Mutating a minibinder against a bacterial recombinase family protein

Target sequence: MARKSRKHPELTIPVSKDTVGYIRLSVLNRDPHGSVENQRLMIEEWGRQHQTPIMRYYIDNGFSGKRFDRPAFQEMLRDIEKSKIDCVVVKDLSRLGRDYITVGYYLEMFFPSKNVQFVSINDQFDTTDGITNRDKS

Starting binder sequence: MASLLSDPEDQRRALIAAAEFFRELRKLQPPGPNLTPEEMLRILRRFAGRNFSPEFVKEFEEQLIRFLKWLAERQ

Predicted starting complex, target first:
């Protein structure tokens, strides 16, 4: 239902972006209040505020931010390669990882090269807004 | 020293430096492959040097080299 816009023949309805959430929890424990459920609720609320339903969640529960061979992260990358994802949303930048070189690579090389928008809710970071504004300067 | 970034603000600064480095690298289209190691180092020092110690810059370079090697091995 939400993905159907057949009533409007022109582009007066915003084109929906295939938007996914990425969630990661470390191996130390599974605190329910700071864990998968909290991250999901935050991403879900972001989606409501932006009229952008979250189509899927990729969840790596119990995986270190130092490694990137996490199963759900790798599946998300494969779906990006297949052009199935237009936007990735996370709670904060640390969900992507702790290796700042590798995170920076994904943010500024990989995602832009695949035309994938990236949003970090707690950092108020949106590659579309930040990149566009700074590039015009 | 940089590998012990437990302070969230220091982690954020390191992330910003890395992101800015890759953004500059992307602007040098198309030739990421055309950059010499010396040019990569020069670009890195330009973005990290104002707010980072020489030790941090050296650590950043070492981690960048390891990352590029890891990336090439996966391909």
């Amino acid at each position: 239902m939400a993905r159907k816009s057949r009533k409007h023949p022109e582009l007066t309805i915003p084109v929906s972006k295939d938007t996914v959430g990425y969630i990661r929890l470390s191996v130390l424990n599974r605190d329910p209040h700071g864990s998968v459920e909290n991250q999901r609720l935050m991403i879900e609320e972001w989606g409501r505020q932006h009229q952008t339903p979250i189509m899927r969640y990729y969840i790596d529960n119990g995986f270190s931010g130092k490694r990137f061979d996490r199963p759900a992260f790798q599946e998300m990358l494969r779906d990006i390669e297949k052009s199935k994802i237009d936007c990735v949303v996370v709670k904060d930048l640390s969900r992507l990882g702790r290796d700042y070189i590798t995170v920076g690579y994904y943010l500024e090389m990989f995602f832009p090269s695949k035309n994938v928008q990236f949003v970090s809710i707690n950092d108020q970071f949106d590659t579309t807004d930040g990149i566009t504004n700074r590039d015009k300067s | 020293m940089a590998s012990l970034l437990s302070d969230p603000e220091d982690q954020r600064r390191a992330l910003i430096a890395a992101a800015e480095f890759f953004r500059e690298l992307r602007k040098l289209q198309p030739p990421g492959p055309n950059l010499t190691p010396e040019e990569m180092l020069r670009i890195l020092r330009r973005f990290a040097g104002r707010n980072f110690s020489p030790e941090f810059v050296k650590e950043f370079e070492e981690q960048l080299i390891r990352f590029l090697k890891w990336l090439a091995e996966r391909q």

The site was a largely helical patch of the recombinase, running from Leu93 to about Met109, with Asp123 nearby. Helices 1 and 3 of the 75-residue binder lay across it, setting hydrophobic side chains against target Tyr100, Ile101 and Tyr105, and arginines against Glu108 and Asp123. Below, residues numbered above 90 are the target's and all others are the binder's.

All structures and binding effects here were computed, and none was measured. Each mutant was made from, and compared with, the best design up to that point, called the reference.

1. Leu15 to Met, Ala19 to Asp and Glu59 to Met together ranked far lower. The mutant could not be placed reliably on the target. Leu15 had rested against Leu93, Tyr100 and Val103, while Ala19 grazed Gly104 and Glu108, and Glu59 grazed Tyr100. An aspartate beside Glu108 may have been repelled, though any of the mutations could have contributed.

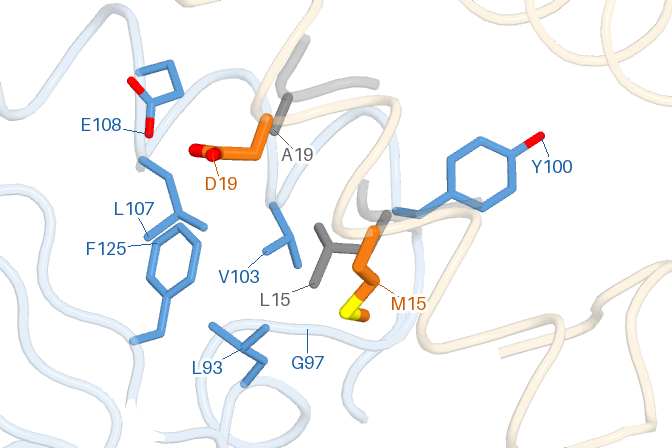
Leu15 to Met and Ala19 to Asp near Leu93, Tyr100 and Glu108, with old side chains gray, new ones orange and target residues blue. Dashes in these pictures mark polar contacts in a single prediction; the discussion ignores those that don't recur across predictions.

2. Ala14 to Ser with Leu71 to Lys was predicted to weaken binding. Ala14 had lain against Tyr100 and Leu71 against Tyr105, so both mutations made a ring's neighbor more polar. With no dependable pose, their effects could not be separated.

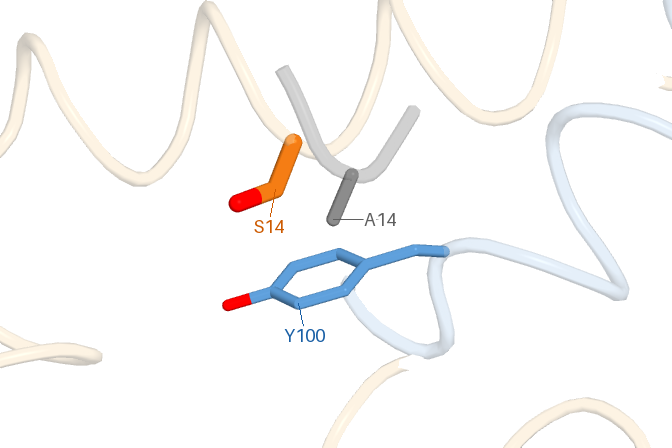
Ala14 to Ser beside target Tyr100.

3. Arg23 to Gln, Glu59 to Val and Gln63 to Asn gave a large predicted loss and no clear binding mode. Arg23 had formed a salt bridge with Glu108, which neutral glutamine cannot supply. Glu59 and Gln63, on helix 3, had only brushed the target around Tyr100.

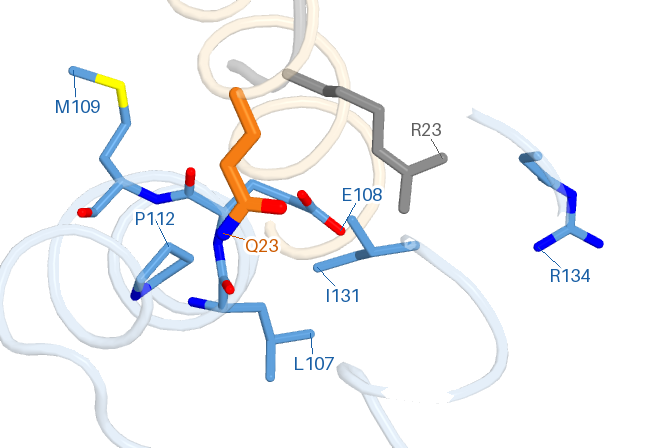
Arg23 to Gln near target Leu107, Glu108 and Met109, overlaid on the reference pose.

4. Phe22 to Tyr with Leu25 to Ile made a much poorer predicted binder, whose position was uncertain. Phe22 had nestled among Ile101, Gly104, Tyr105 and Met109, whereas Leu25 had no stable contact. The added hydroxyl may have fitted badly in that mostly nonpolar hollow, or the β-branched isoleucine may have disturbed helix 1.

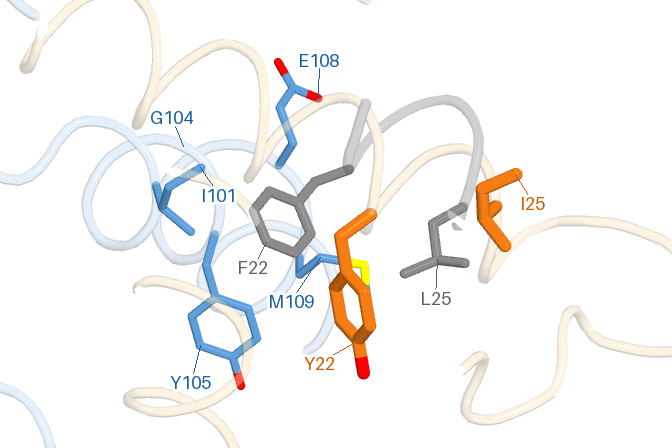
Phe22 to Tyr and Leu25 to Ile near target Ile101, Tyr105 and Met109, overlaid on the reference pose.

5. Phe60 to Leu, alone, was predicted to strengthen binding and became the reference. Leucine kept the contact with Tyr100 but gave up Ile101. Gln63 now packed against Asp99 and hydrogen-bonded to the backbone of Tyr100 and Ile101, suggesting that the smaller side chain let helix 3 settle differently. That apparently outweighed the loss of packing between Arg26 and Pro112 and between Leu71 and Tyr105.

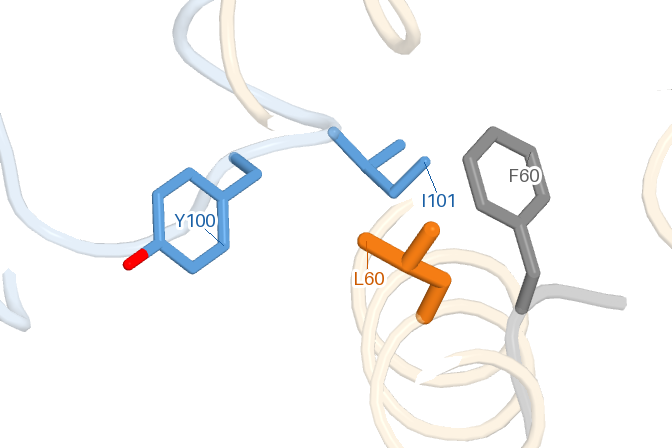
Phe60 to Leu beside target Tyr100 and Ile101.

6. Leu5 to Phe, Leu15 to Ile and Arg26 to Lys ranked higher and were all carried forward. Phe5 packed against Tyr100, which leucine had only skimmed, and Ile15 retained Leu93, Tyr100 and Val103. Lys26 preserved the Met109 contact and the hydrogen bond to the Glu108 backbone, while also lying along Glu108 and pairing with its charge.

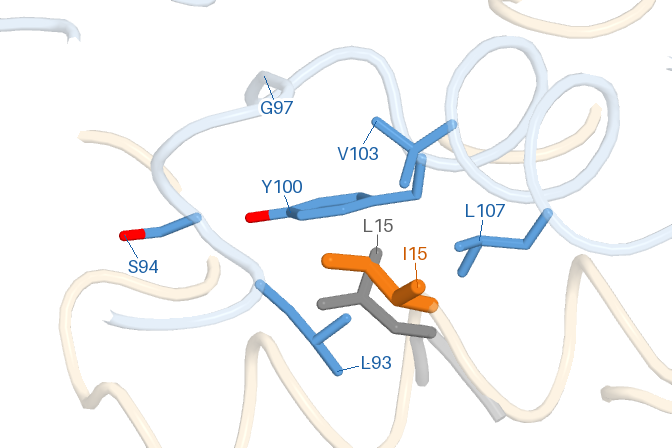
Leu15 to Ile among target Leu93, Tyr100 and Val103.

7. Returning Ile15 to Leu was computed to be unfavorable, so isoleucine stayed. Both isomers touched Leu93, Tyr100 and Val103, and the contacts therefore did not explain the difference. This single mutation did isolate a preference for isoleucine, perhaps a matter of shape.

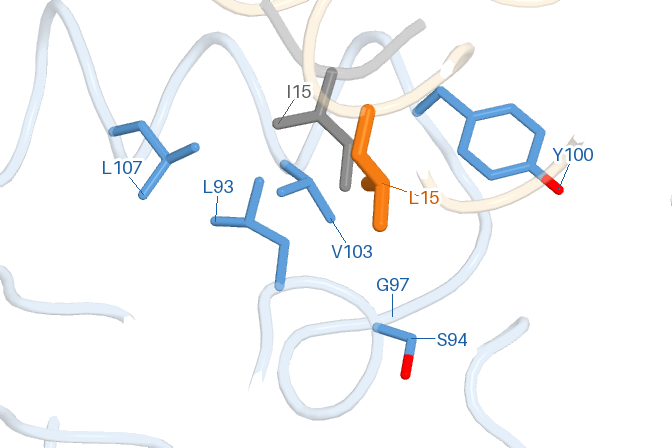
Ile15 to Leu among target Leu93, Tyr100 and Val103.

8. Gln11 to Lys, Ile16 to Leu and Phe22 to Met left predicted binding about the same and were not adopted. Met22 reached the same residues as phenylalanine, so an aromatic ring seemed dispensable. Lys11 loosened the contact with Tyr100, while Leu16 kept Phe125 and added Leu93. Phe21 also met Ile101, and Trp70 met Tyr105, so gains and losses may have cancelled.

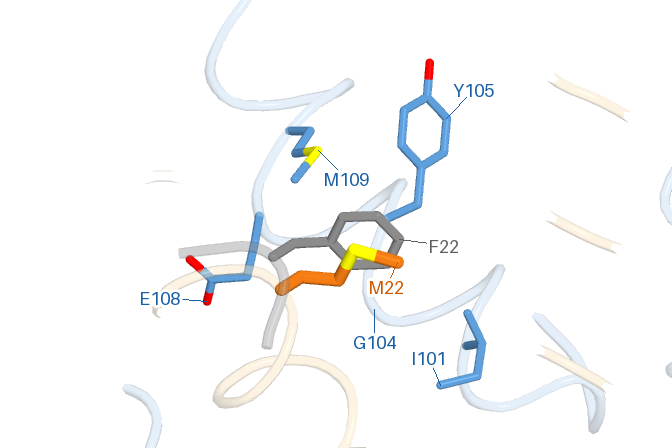
Phe22 to Met among target Ile101, Gly104, Tyr105, Glu108 and Met109.

9. Arg12 to His, Gln63 to Met and Arg66 to Ile were computed to be strongly unfavorable, leaving no trustworthy pose. Arg12 had lain against Asp123, and Arg66 had brushed Asp99. Gln63 had hydrogen-bonded to the backbone of Arg98, Tyr100 and Ile101, a role methionine cannot fill. Losing that amide, or positive charge near the aspartates, could explain the drop.

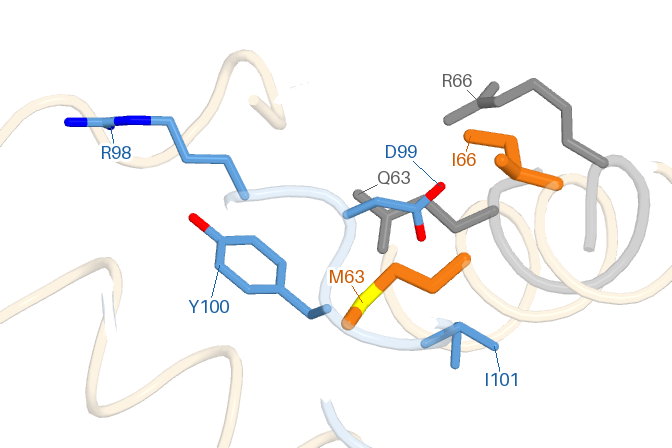
Gln63 to Met and Arg66 to Ile near target Arg98, Asp99, Tyr100 and Ile101, overlaid on the reference pose.

10. Ala19 to Gly with Trp70 to Met was a predicted loss. Position 19 still only grazed Gly104 and Glu108, position 70 lost its faint contact with Tyr106, and Arg12 no longer packed against Asp123. Glycine's flexibility may have loosened helix 1, although the tryptophan was removed at the same time.

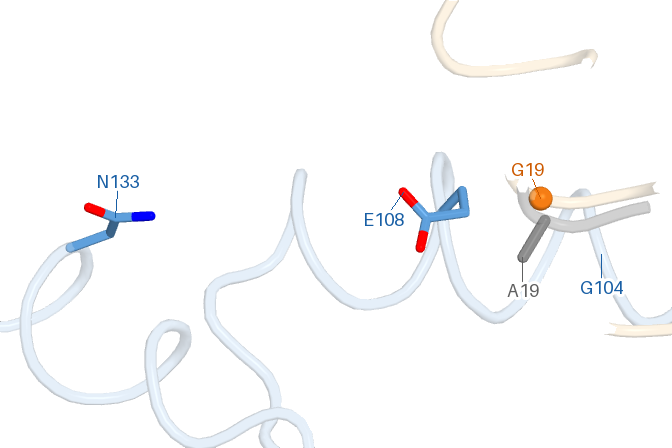
Ala19 to Gly near target Gly104 and Glu108.

11. Glu20 to Ala, Phe56 to Leu and Phe67 to Arg were predicted to weaken binding greatly, and no convincing complex emerged. Glu20 had made no lasting contact, but Phe56 had covered Tyr100, and Phe67 had packed against Ile101, Thr102 and Tyr105. Shrinking one hydrophobic side chain and replacing the other with a charge probably undermined helix 3's hold.

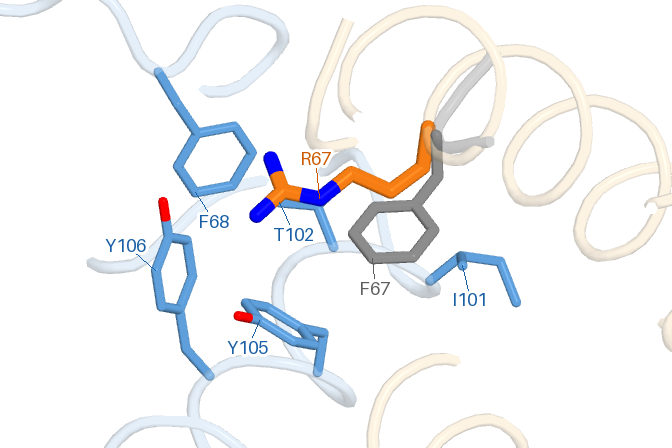
Phe67 to Arg near target Ile101, Thr102 and Tyr105, overlaid on the reference pose.

12. Asp10 to Ser, Ala19 to Val and Leu71 to Lys produced a better predicted binder, which became the reference. Valine reached Leu107, Glu108 and Ile131, apparently filling space that alanine had left. Lys71 hydrogen-bonded to Tyr105, where leucine had by now lost contact, and position 10 remained off the interface. Lys71 had also been in mutant 2, so either Ser14 caused that loss or the lysine's effect depended on its surroundings.

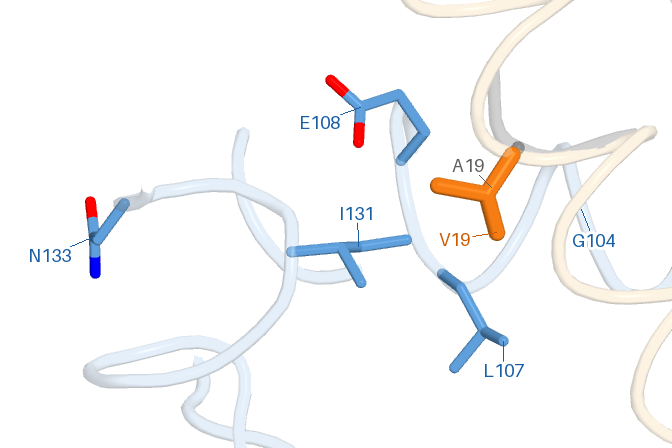
Ala19 to Val near target Leu107, Glu108 and Ile131.

13. Arg12 to Glu, Gln63 to Leu and Phe67 to Arg ranked far lower, with no well-defined pose. The mutations put a like charge where Arg12 had paired with Asp123, removed the amide that bonded to the backbone of Tyr100 and Ile101, and replaced the ring lying on Ile101 and Tyr105. Any of these might have been costly.

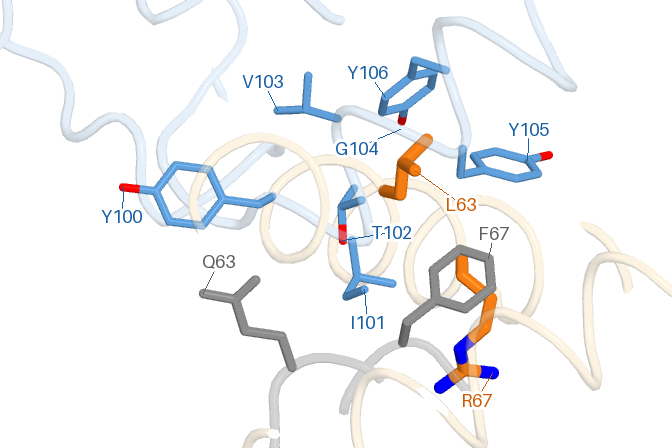
Gln63 to Leu and Phe67 to Arg near target Tyr100, Ile101 and Tyr105, overlaid on the reference pose.

14. Pro8 to Leu with Phe47 to Met was a predicted gain, and both were kept. The contacts explained little: Leu8 just reached Ser94, which proline had not, and position 47 on helix 2 stayed clear of the target. Replacing proline may have steadied helix 1, or methionine may have suited the binder's own packing.

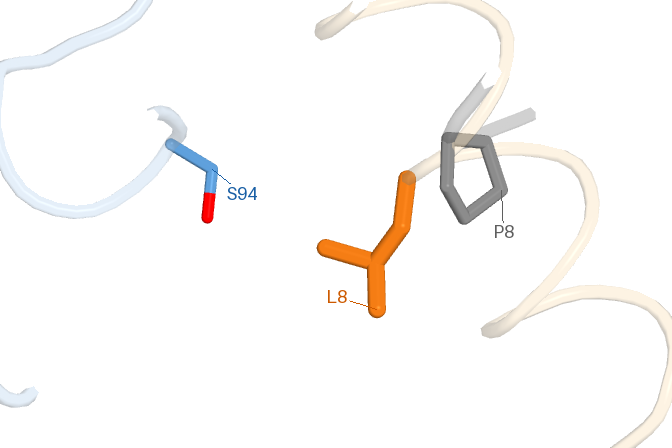
Pro8 to Leu near target Ser94.

15. Arg12 to Lys with Leu41 to Arg was a large predicted loss. Lysine kept the charge but not the salt bridge, and only skimmed Leu93 and Asp123. Position 41 had no steady target contact either way, yet Gln11 lost Tyr100, Leu44 lost Ile101, and Gln63 lost its hydrogen bond to the Tyr100 backbone. Arg41 may have unsettled the binder's fold.

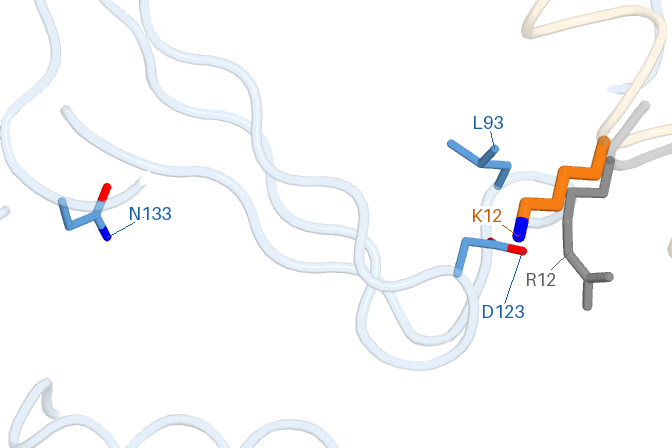
Arg12 to Lys near target Leu93 and Asp123.

16. Arg12 to Lys, Pro31 to Glu and Lys58 to Ala ranked lower. Lys12 again failed to bridge to Asp123, while positions 31 and 58 stayed off the interface. The repeat suggested that arginine's reach and guanidinium group mattered, and the milder drop hinted that Arg41 had added to the previous loss.

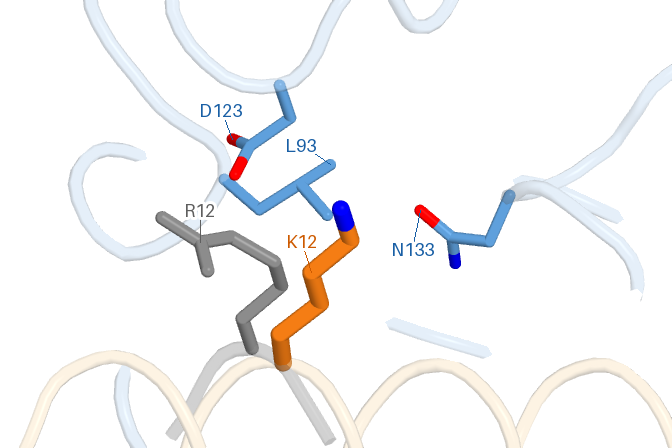
Arg12 to Lys beside target Leu93, Asp123 and Asn133.

17. Ser3 to Asp, Leu4 to Pro and Leu44 to Phe made a poorer predicted binder. Asp3 gained a salt bridge with Arg98, Ile16 packed against Phe125, and Phe44 touched Ile101 as leucine had, but Phe56 came away from Tyr100. The larger Phe44 may have displaced its neighbors, or Pro4, itself off the interface, may have distorted the start of helix 1.

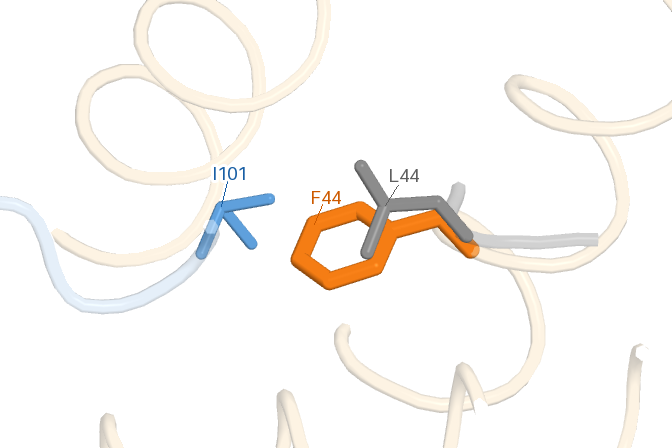
Leu44 to Phe beside target Ile101.

The best design overall was mutant 14, which ranked far above the start and had a confidently predicted interface. It carried Phe5, Leu8, Ser10, Ile15, Val19, Lys26, Met47, Leu60 and Lys71.

Final binder sequence: MASLFSDLESQRRAIIAAVEFFRELKKLQPPGPNLTPEEMLRILRRMAGRNFSPEFVKELEEQLIRFLKWKAERQ

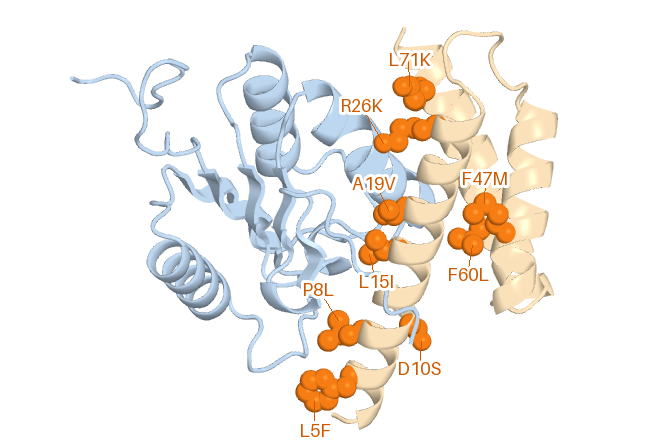
The final complex, with the target pale blue, the binder pale orange and side chains that differ from the start as orange spheres.

The predictions favored a well-fitted hydrophobic cover over target Tyr100, Ile101 and Tyr105. Ala14, Ile15, Phe56 and Leu60 surrounded Tyr100, along with Gln11. Ala18, Leu44 and Leu64 met Ile101, and Phe22 and Phe67 spanned Ile101 and Tyr105. Single mutations supported isoleucine over leucine at 15 and leucine over phenylalanine at 60. Grouped mutations suggested valine at 19 and a large nonpolar side chain, phenylalanine or methionine, at 22.

Around this core, the predictions favored specific polar partners: Arg12 for Asp123, Arg23 and Lys26 for Glu108, the Gln63 amide for the backbone of Tyr100 and Ile101, and Lys71 for Tyr105. They argued against replacing Arg12, even with lysine, or Gln63, and against removing the charge at 23 or introducing aspartate or glycine at 19, tyrosine at 22 or arginine at 67. Each of those warnings came from mutants carrying several changes, so they are less certain than the preferences at 15 and 60.